The target is the non-specific lipid-transfer protein of Dioscorea cayennensis subsp. rotundata.

Target sequence: MKTNIVTTKTTICTLLLLLLFSTSLHLSSAAATVTCNTITTEAAPCLGFITGKVPRPPAACCTGLKQIVKSGTTVTARRAICQCMKNAIKEFPGVKEKFLSQLPKACHVSVSFPISSHTNCNKVH

Starting binder: HLKKMSPKEKRKDIKDIRELDRLVNAVFRFRRRQLEEILRAVRKNVRSSRERRREERQVERALRIAYAIFRIAKRELKNEEIEVLAAPN

The predicted pose of the binder on its target:
């Protein structure tokens, strides 16, 4: 039988999704500063696509991206989202700019700023 | 039934496995850091002893689950690497 690398990539991306989504925490004051963690958690299902390990963004990735865009109701919120995504992109090895640039079209989502490690978030409107 | 792989195919798959391994490590470190920060906040800020202990247990369970998923992912990558290296030409 030919290599299992495609199956392995899919399995690993599923496990990464579970790693980030598998537990809900009901916490009193500890959740007070969750905004950036929430944004990176919503985008986590996109990791397999933006690193080139799967050919299309999974449904959870596109759902998460839509939620992130929906939460950007003010200029201040959109700039905060931009900065959180920029920081998260730099933290994960293997993210490719060409796959990042494809996300909005692949998920049918309009974003107010380029999704990139190089975006000037202070110019986001 | 062992599948055949050329040396070029092996090198490509090993490279892909190594890239996935780095990503798994980075995501696990991010999740562990996130949960550890939450645990410290619960210990510092939740004053009711009963509530604090309950919330600590939730975070500790989440840490155990994160570690278990990490182990499974690392085992899956190791198994695939072994299979690729063992494949006949």
């Amino acid at each position: 039988m030919k290599t299992n690398i495609v199956t392995t990539k899919t399995t690993i991306c599923t496990l990464l999704l579970l790693l980030l989504f598998s537990t809900s925490l009901h916490l009193s004051s500890a959740a007070a500063t969750v905004t950036c963690n929430t944004i990176t958690t919503e985008a986590a299902p996109c990791l397999g696509f933006i690193t080139g390990k799967v050919p299309r963004p999974p449904a959870a990735c596109c759902t998460g991206l839509k939620q992130i865009v929906k939460s950007g109701t003010t200029v201040t919120a959109r700039r905060a989202i931009c900065q959180c995504m920029k920081n998260a992109i730099k933290e994960f090895p293997g993210v490719k700019e060409k796959f990042l640039s494809q996300l909005p079209k692949a998920c049918h989502v309009s974003v107010s700023f380029p999704i990139s490690s190089h975006t000037n978030c202070n110019k986001v409107h | 039934h062992l599948k055949k792989m050329s040396p070029k195919e092996k090198r490509k798959d090993i490279k892909d496995i190594r890239e996935l391994d780095r990503l798994v490590n980075a995501v696990f470190r991010f999740r562990r850091r996130q949960l550890e920060e939450i645990l410290r906040a619960v210990r510092k800020n939740v004053r009711s002893s009963r509530e604090r202990r309950r919330e600590e247990r939730q975070v500790e369970r989440a840490l155990r689950i994160a570690y278990a998923i990490f182990r499974i992912a690392k085992r899956e990558l190791k198994n695939e690497e072994i299979e690729v290296l063992a494949a006949p030409n």

All structures and binding outcomes here are computed predictions, and none comes from an assay.

The first variant is V27L/Q58V. In the binder's first helix, Val27 sits against target Leu16, Leu19, Leu20, Leu47 and Phe92; in its second, Gln58 hydrogen-bonds to the backbone of target His26. The modelled interface deteriorates. Leu27 keeps the same partners, but Val58 loses the hydrogen bond, and binder Leu20 and Ala73 give up contacts. Either crowding at 27 or the missing bond could be responsible.

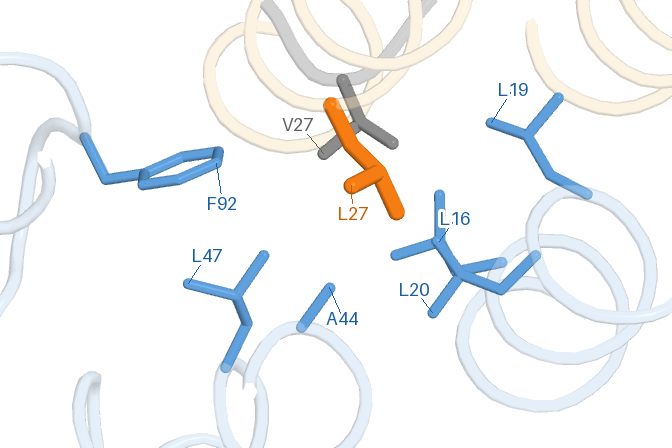
V27L beside target Leu16, Leu19, Leu20, Leu47 and Phe92, with the old side chain gray, the new one orange and the target blue. The close-ups each come from a single predicted structure, whose polar contacts are dashed; the description keeps to bonds found in a majority of the models.

R22W replaces a first-helix arginine that only grazes target Pro93. The modelled interface is essentially unchanged. Trp22 finds no lasting partner, so its bulk seems to add nothing, and binder Glu19, Leu20 and Ala26 lose contacts at no evident cost.

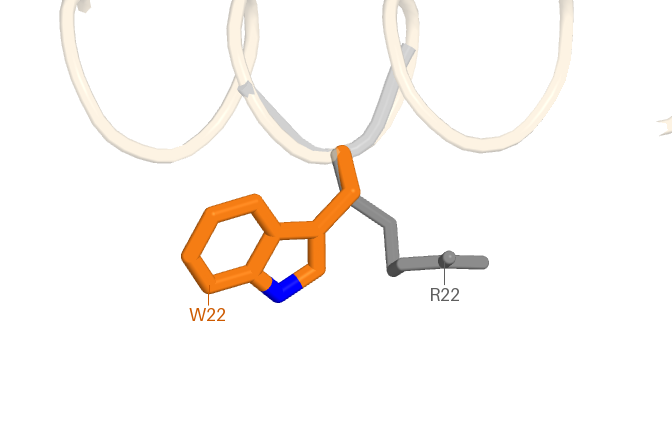
R22W, with the old binder laid onto the new pose and no target residue near enough to draw.

Next is L20E/E51D/E55N. Binder Leu20 lies against target Lys9, Ile12 and Lys53, Glu51 brushes target Ser28, and Glu55 touches target Leu27 and hydrogen-bonds to Ser28. Here the modelled interface deteriorates, and the binder cannot be placed with confidence. A charge beside Ile12 and a shorter reach toward Ser28 are both plausible causes.

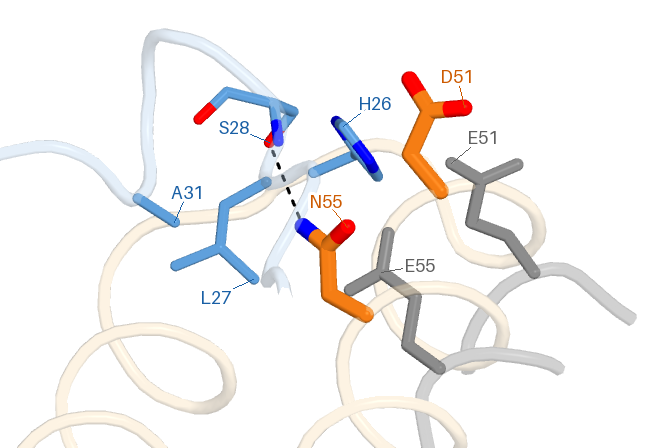
E55N and E51D near target His26, Leu27, Ser28 and Ala31.

L77I alters a second-helix leucine resting on target Ile12. The modelled interface holds steady. Ile77 keeps that contact, suggesting that either branched hydrophobic side chain serves.

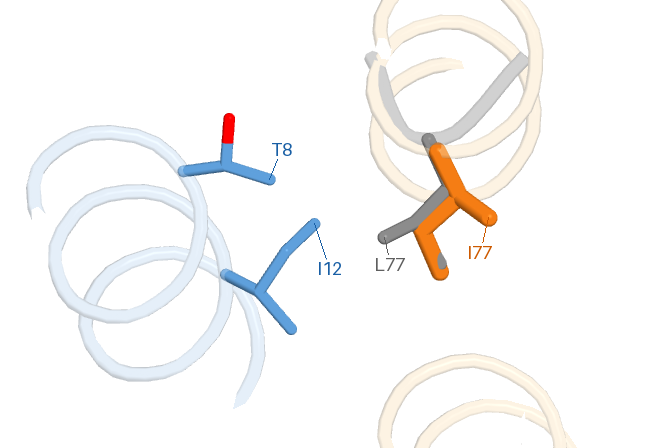
L77I with target Thr8 and Ile12.

V24T/F30W/R33K falls within the first helix. Val24 touches target Leu16, Phe30 meets target Leu20, Thr40 and Phe92, and Arg33 forms a salt bridge with target Glu91. Little changes in the modelled interface overall. Thr24 retains Leu16, Trp30 trades Leu20 for Glu91, and Lys33 loses the bridge. That bridge may be dispensable, or another change may offset its loss.

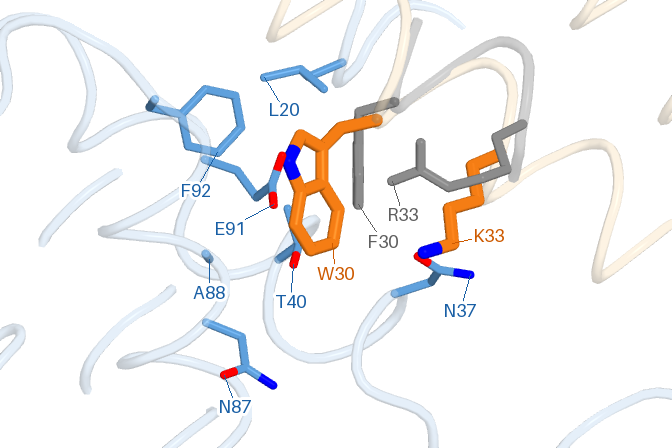
F30W and R33K near target Leu20, Thr40, Glu91 and Phe92.

In D16E/I38K, binder Asp16 starts out touching target Ile5 and salt-bridged to target Lys9, while binder Ile38 contacts target Leu27. The modelled interface improves, making this variant the incumbent. Glu16, one methylene longer, bridges to both Lys9 and Lys53 of the target, and Lys38 lies along target Leu25 and Leu27. The extra salt bridge is an attractive explanation, though the two changes are not separated.

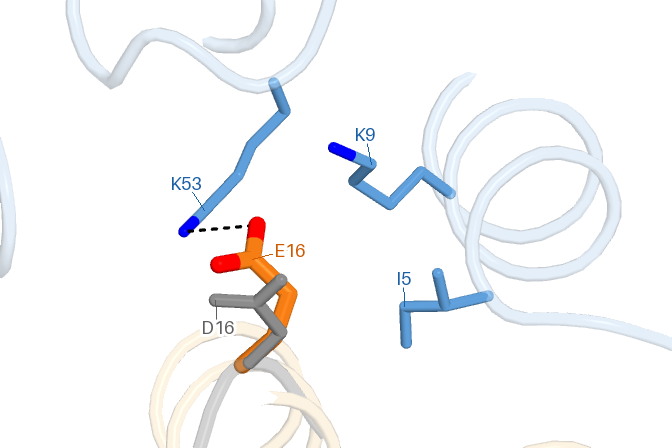
D16E with target Ile5, Lys9 and Lys53.

V59I enlarges a second-helix residue in contact with target Leu27. Against the new incumbent, the modelled interface is about level. Ile59 has the same partner, so the added carbon apparently finds nothing more to cover.

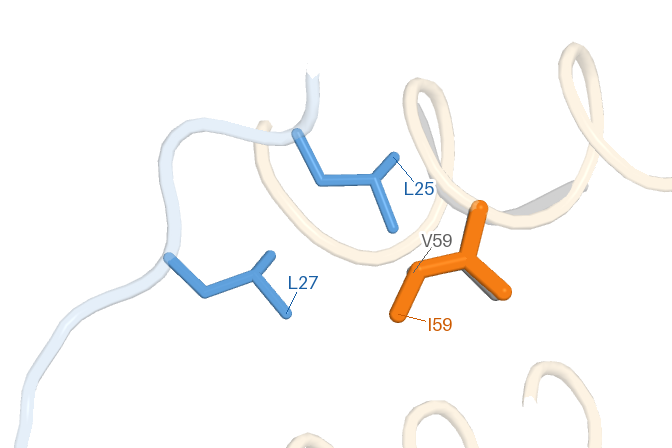
V59I beside target Leu25 and Leu27.

E51K/I72A/E80K spans the second helix. Glu51 has no stable partner, Ile72 leans on target Leu15, and Glu80 touches target Thr3 and Asn4 and hydrogen-bonds to Thr8. The modelled interface neither gains nor loses appreciably. Lys51 reaches target Ser28, Ala72 scarcely meets Leu15, and Lys80 keeps only a contact with Thr8, without the bond. The lost contacts may be minor or compensated.

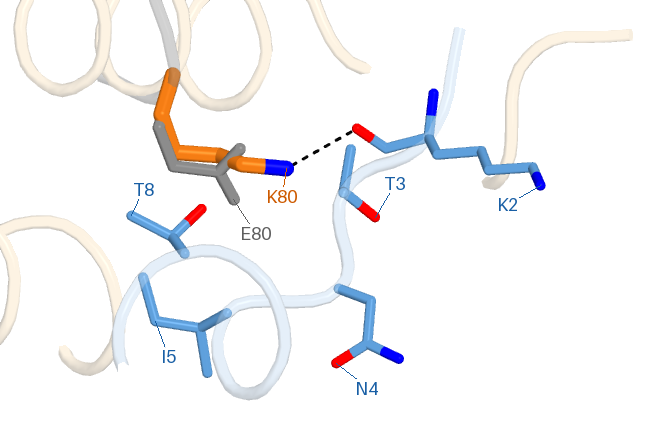
E80K near target Thr3, Asn4 and Thr8.

R29K/A66K changes binder Arg29, which makes no consistent contact, and binder Ala66, which just reaches target Leu19. The modelled interface deteriorates sharply, leaving no reliable placement. Lys66 is the likelier cause, since it puts a long, charged side chain against a leucine-rich stretch where alanine takes little room.

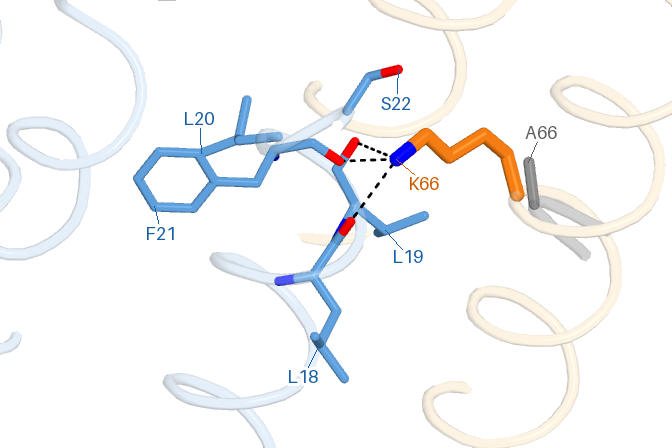
A66K with target Leu18, Leu19, Leu20, Phe21 and Ser22.

E80K/E83F again replaces binder Glu80, the partner of target Thr3, Asn4 and Thr8, along with Glu83, which skims target Lys2 and Thr3. No real shift follows in the modelled interface. Lys80 touches only Thr8, and Phe83 rests on Thr3. Position 80 has now accepted a charge reversal twice, which suggests that its hydrogen bond is not essential.

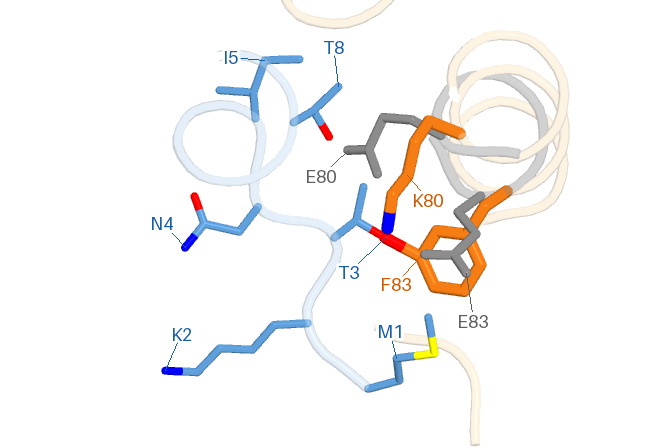
E80K and E83F beside the target's N-terminal residues, including Thr3 and Thr8.

L20E/E83H pairs changes at binder Leu20, set among target Lys9, Ile12 and Lys53, and at Glu83, on the fringe of target Lys2 and Thr3. A large deterioration follows in the modelled interface, with no dependable binding geometry. Both variants carrying Glu20 behave this way, which implicates it without isolating it. Despite the nearby lysines, the site probably needs a nonpolar group against Ile12 and the lysines' hydrocarbon stems.

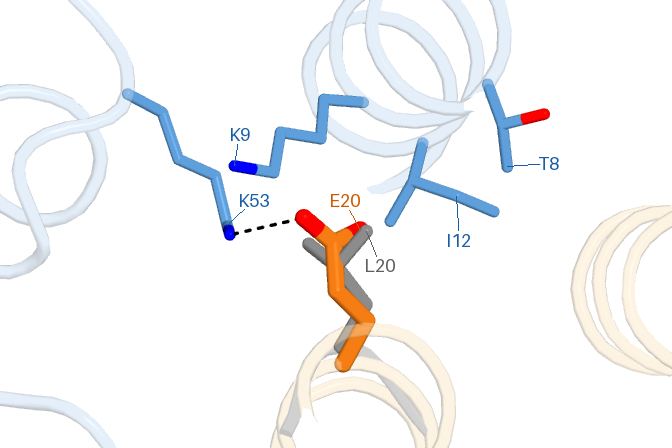
L20E among target Thr8, Lys9, Ile12 and Lys53.

In E55N/A62V, the outgoing binder residues are Glu55, which touches target Leu27 and hydrogen-bonds to the side chain and backbone of Ser28, and Ala62, which faces target Thr23. The modelled interface deteriorates. Val62 adds target Leu25, but Asn55 holds on to nothing and binder Val59 loses target Leu27. Asparagine may be too short for the bonds, or valine may push the helix away.

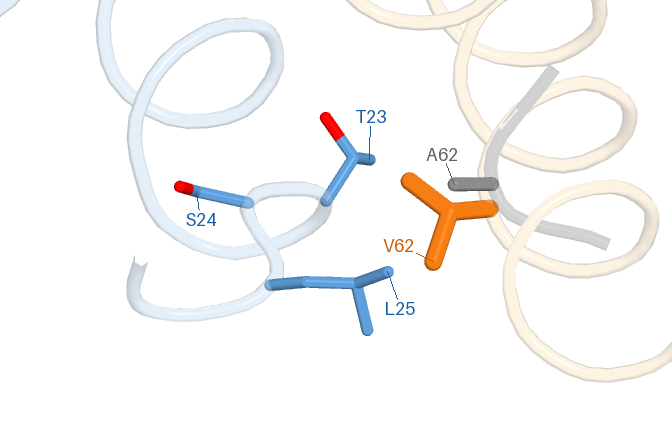
A62V beside target Thr23, Ser24 and Leu25.

E60H/I72A combines a change at binder Glu60, which has no regular partner, with the trimming of Ile72, which contacts target Leu15. With this pair the modelled interface improves, and the variant becomes the incumbent. His60 also stays clear of the target, Ala72 hardly reaches Leu15, and binder Lys38 and Glu55 each shed a contact. The contacts do not explain the gain.

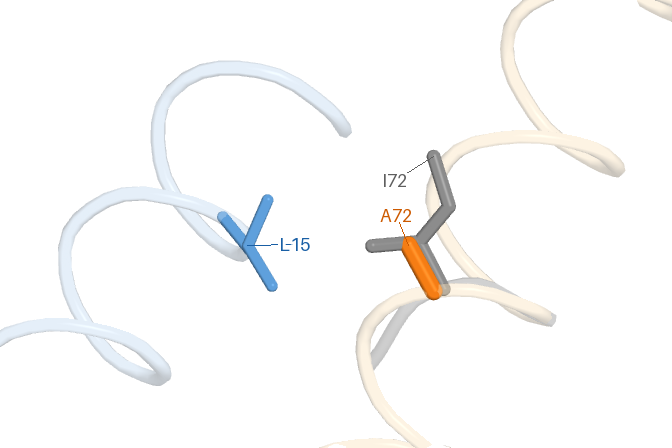
I72A with target Leu15.

R22A shortens the binder arginine at the edge of target Pro93. The modelled interface improves, and the change is kept. Ala22 settles onto Pro93, and neighbouring binder Leu23 picks up target Leu47 and Thr51. Since tryptophan brought no benefit here, small size probably matters, letting the helix sit closer.

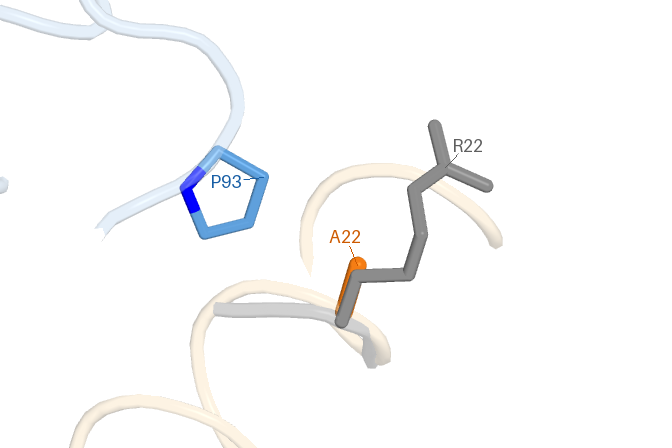
R22A beside target Pro93.

R50A/I65T/E83F involves binder Arg50, with no persistent contact, Ile65, which grazes target Ser22, and Glu83, now against target Thr3. Again the modelled interface improves, and all three changes join the incumbent. Ala50 has no partner, while Thr65 and Phe83 only skim Ser22 and Thr3. Binder Arg31 gains a hydrogen bond to the backbone of target Ser22, as binder Ile17 and Lys38 lose contacts. A subtle repositioning may be responsible, but no single change can be credited.

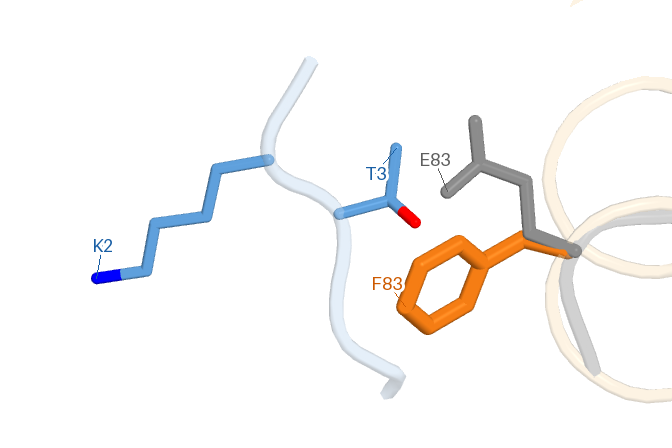
E83F near target Lys2 and Thr3.

E16I replaces the binder glutamate that touches target Ile5 and bridges to Lys9 and Lys53. The modelled interface deteriorates severely. Ile16 still contacts Ile5 and Lys9 but forms neither salt bridge, and a new bridge from binder Glu76 to target Lys2 does not make up the loss. This lone change suggests that the negative charge at 16 is important.

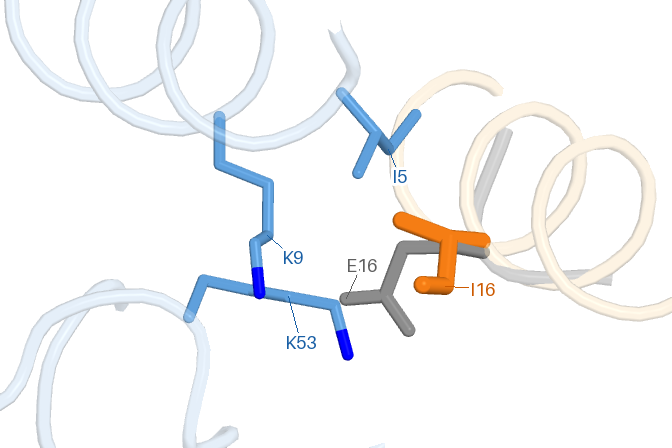
E16I with target Ile5, Lys9 and Lys53.

The best design overall carries D16E/R22A/I38K/R50A/E60H/I65T/I72A/E83F. Its interface is confidently modelled and is predicted to be far better than the starting one.

Final binder: HLKKMSPKEKRKDIKEIRELDALVNAVFRFRRRQLEEKLRAVRKNVRSSAERRREERQVHRALRTAYAIFRAAKRELKNEEIFVLAAPN

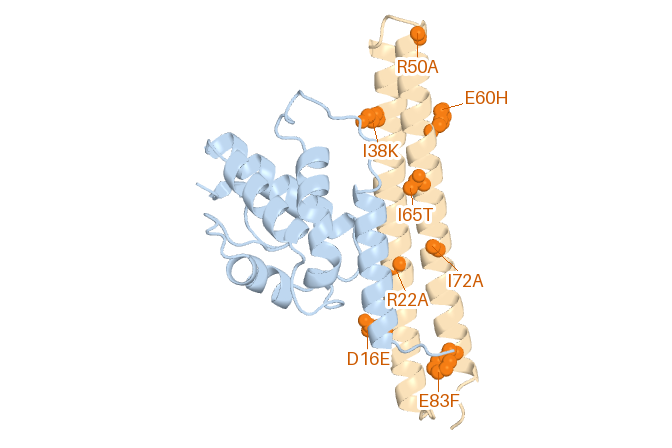
The final complex, with the target pale blue, the binder pale orange and the changed side chains as orange spheres.

The predictions favor a binder that covers the target's leucine-rich helix with nonpolar side chains. Binder Leu20, Leu23, Val24, Val27, Phe28 and Phe30 line target Ile12, Leu16, Leu19, Leu20 and Phe92, while binder Ile69, Ala73 and Leu77 cover target Ile12, Leu15, Leu18 and Leu19. The clearest preferences, each from a single change, are an acid at binder position 16, where glutamate reaches target Lys9 and Lys53, and a small residue at 22, against target Pro93. Binder Glu19 adds a salt bridge to target Lys53, and binder Arg31 hydrogen-bonds to the target backbone. Binder positions 59, 72, 77, 80 and 83 appear more tolerant.

The predictions argue against a hydrophobic residue at binder position 16 and, on evidence from combined changes, against an acid at 20 or a lysine at 66. The pairs V27L/Q58V and E55N/A62V, each adding bulk at one contact while removing hydrogen bonding at another, are also disfavored.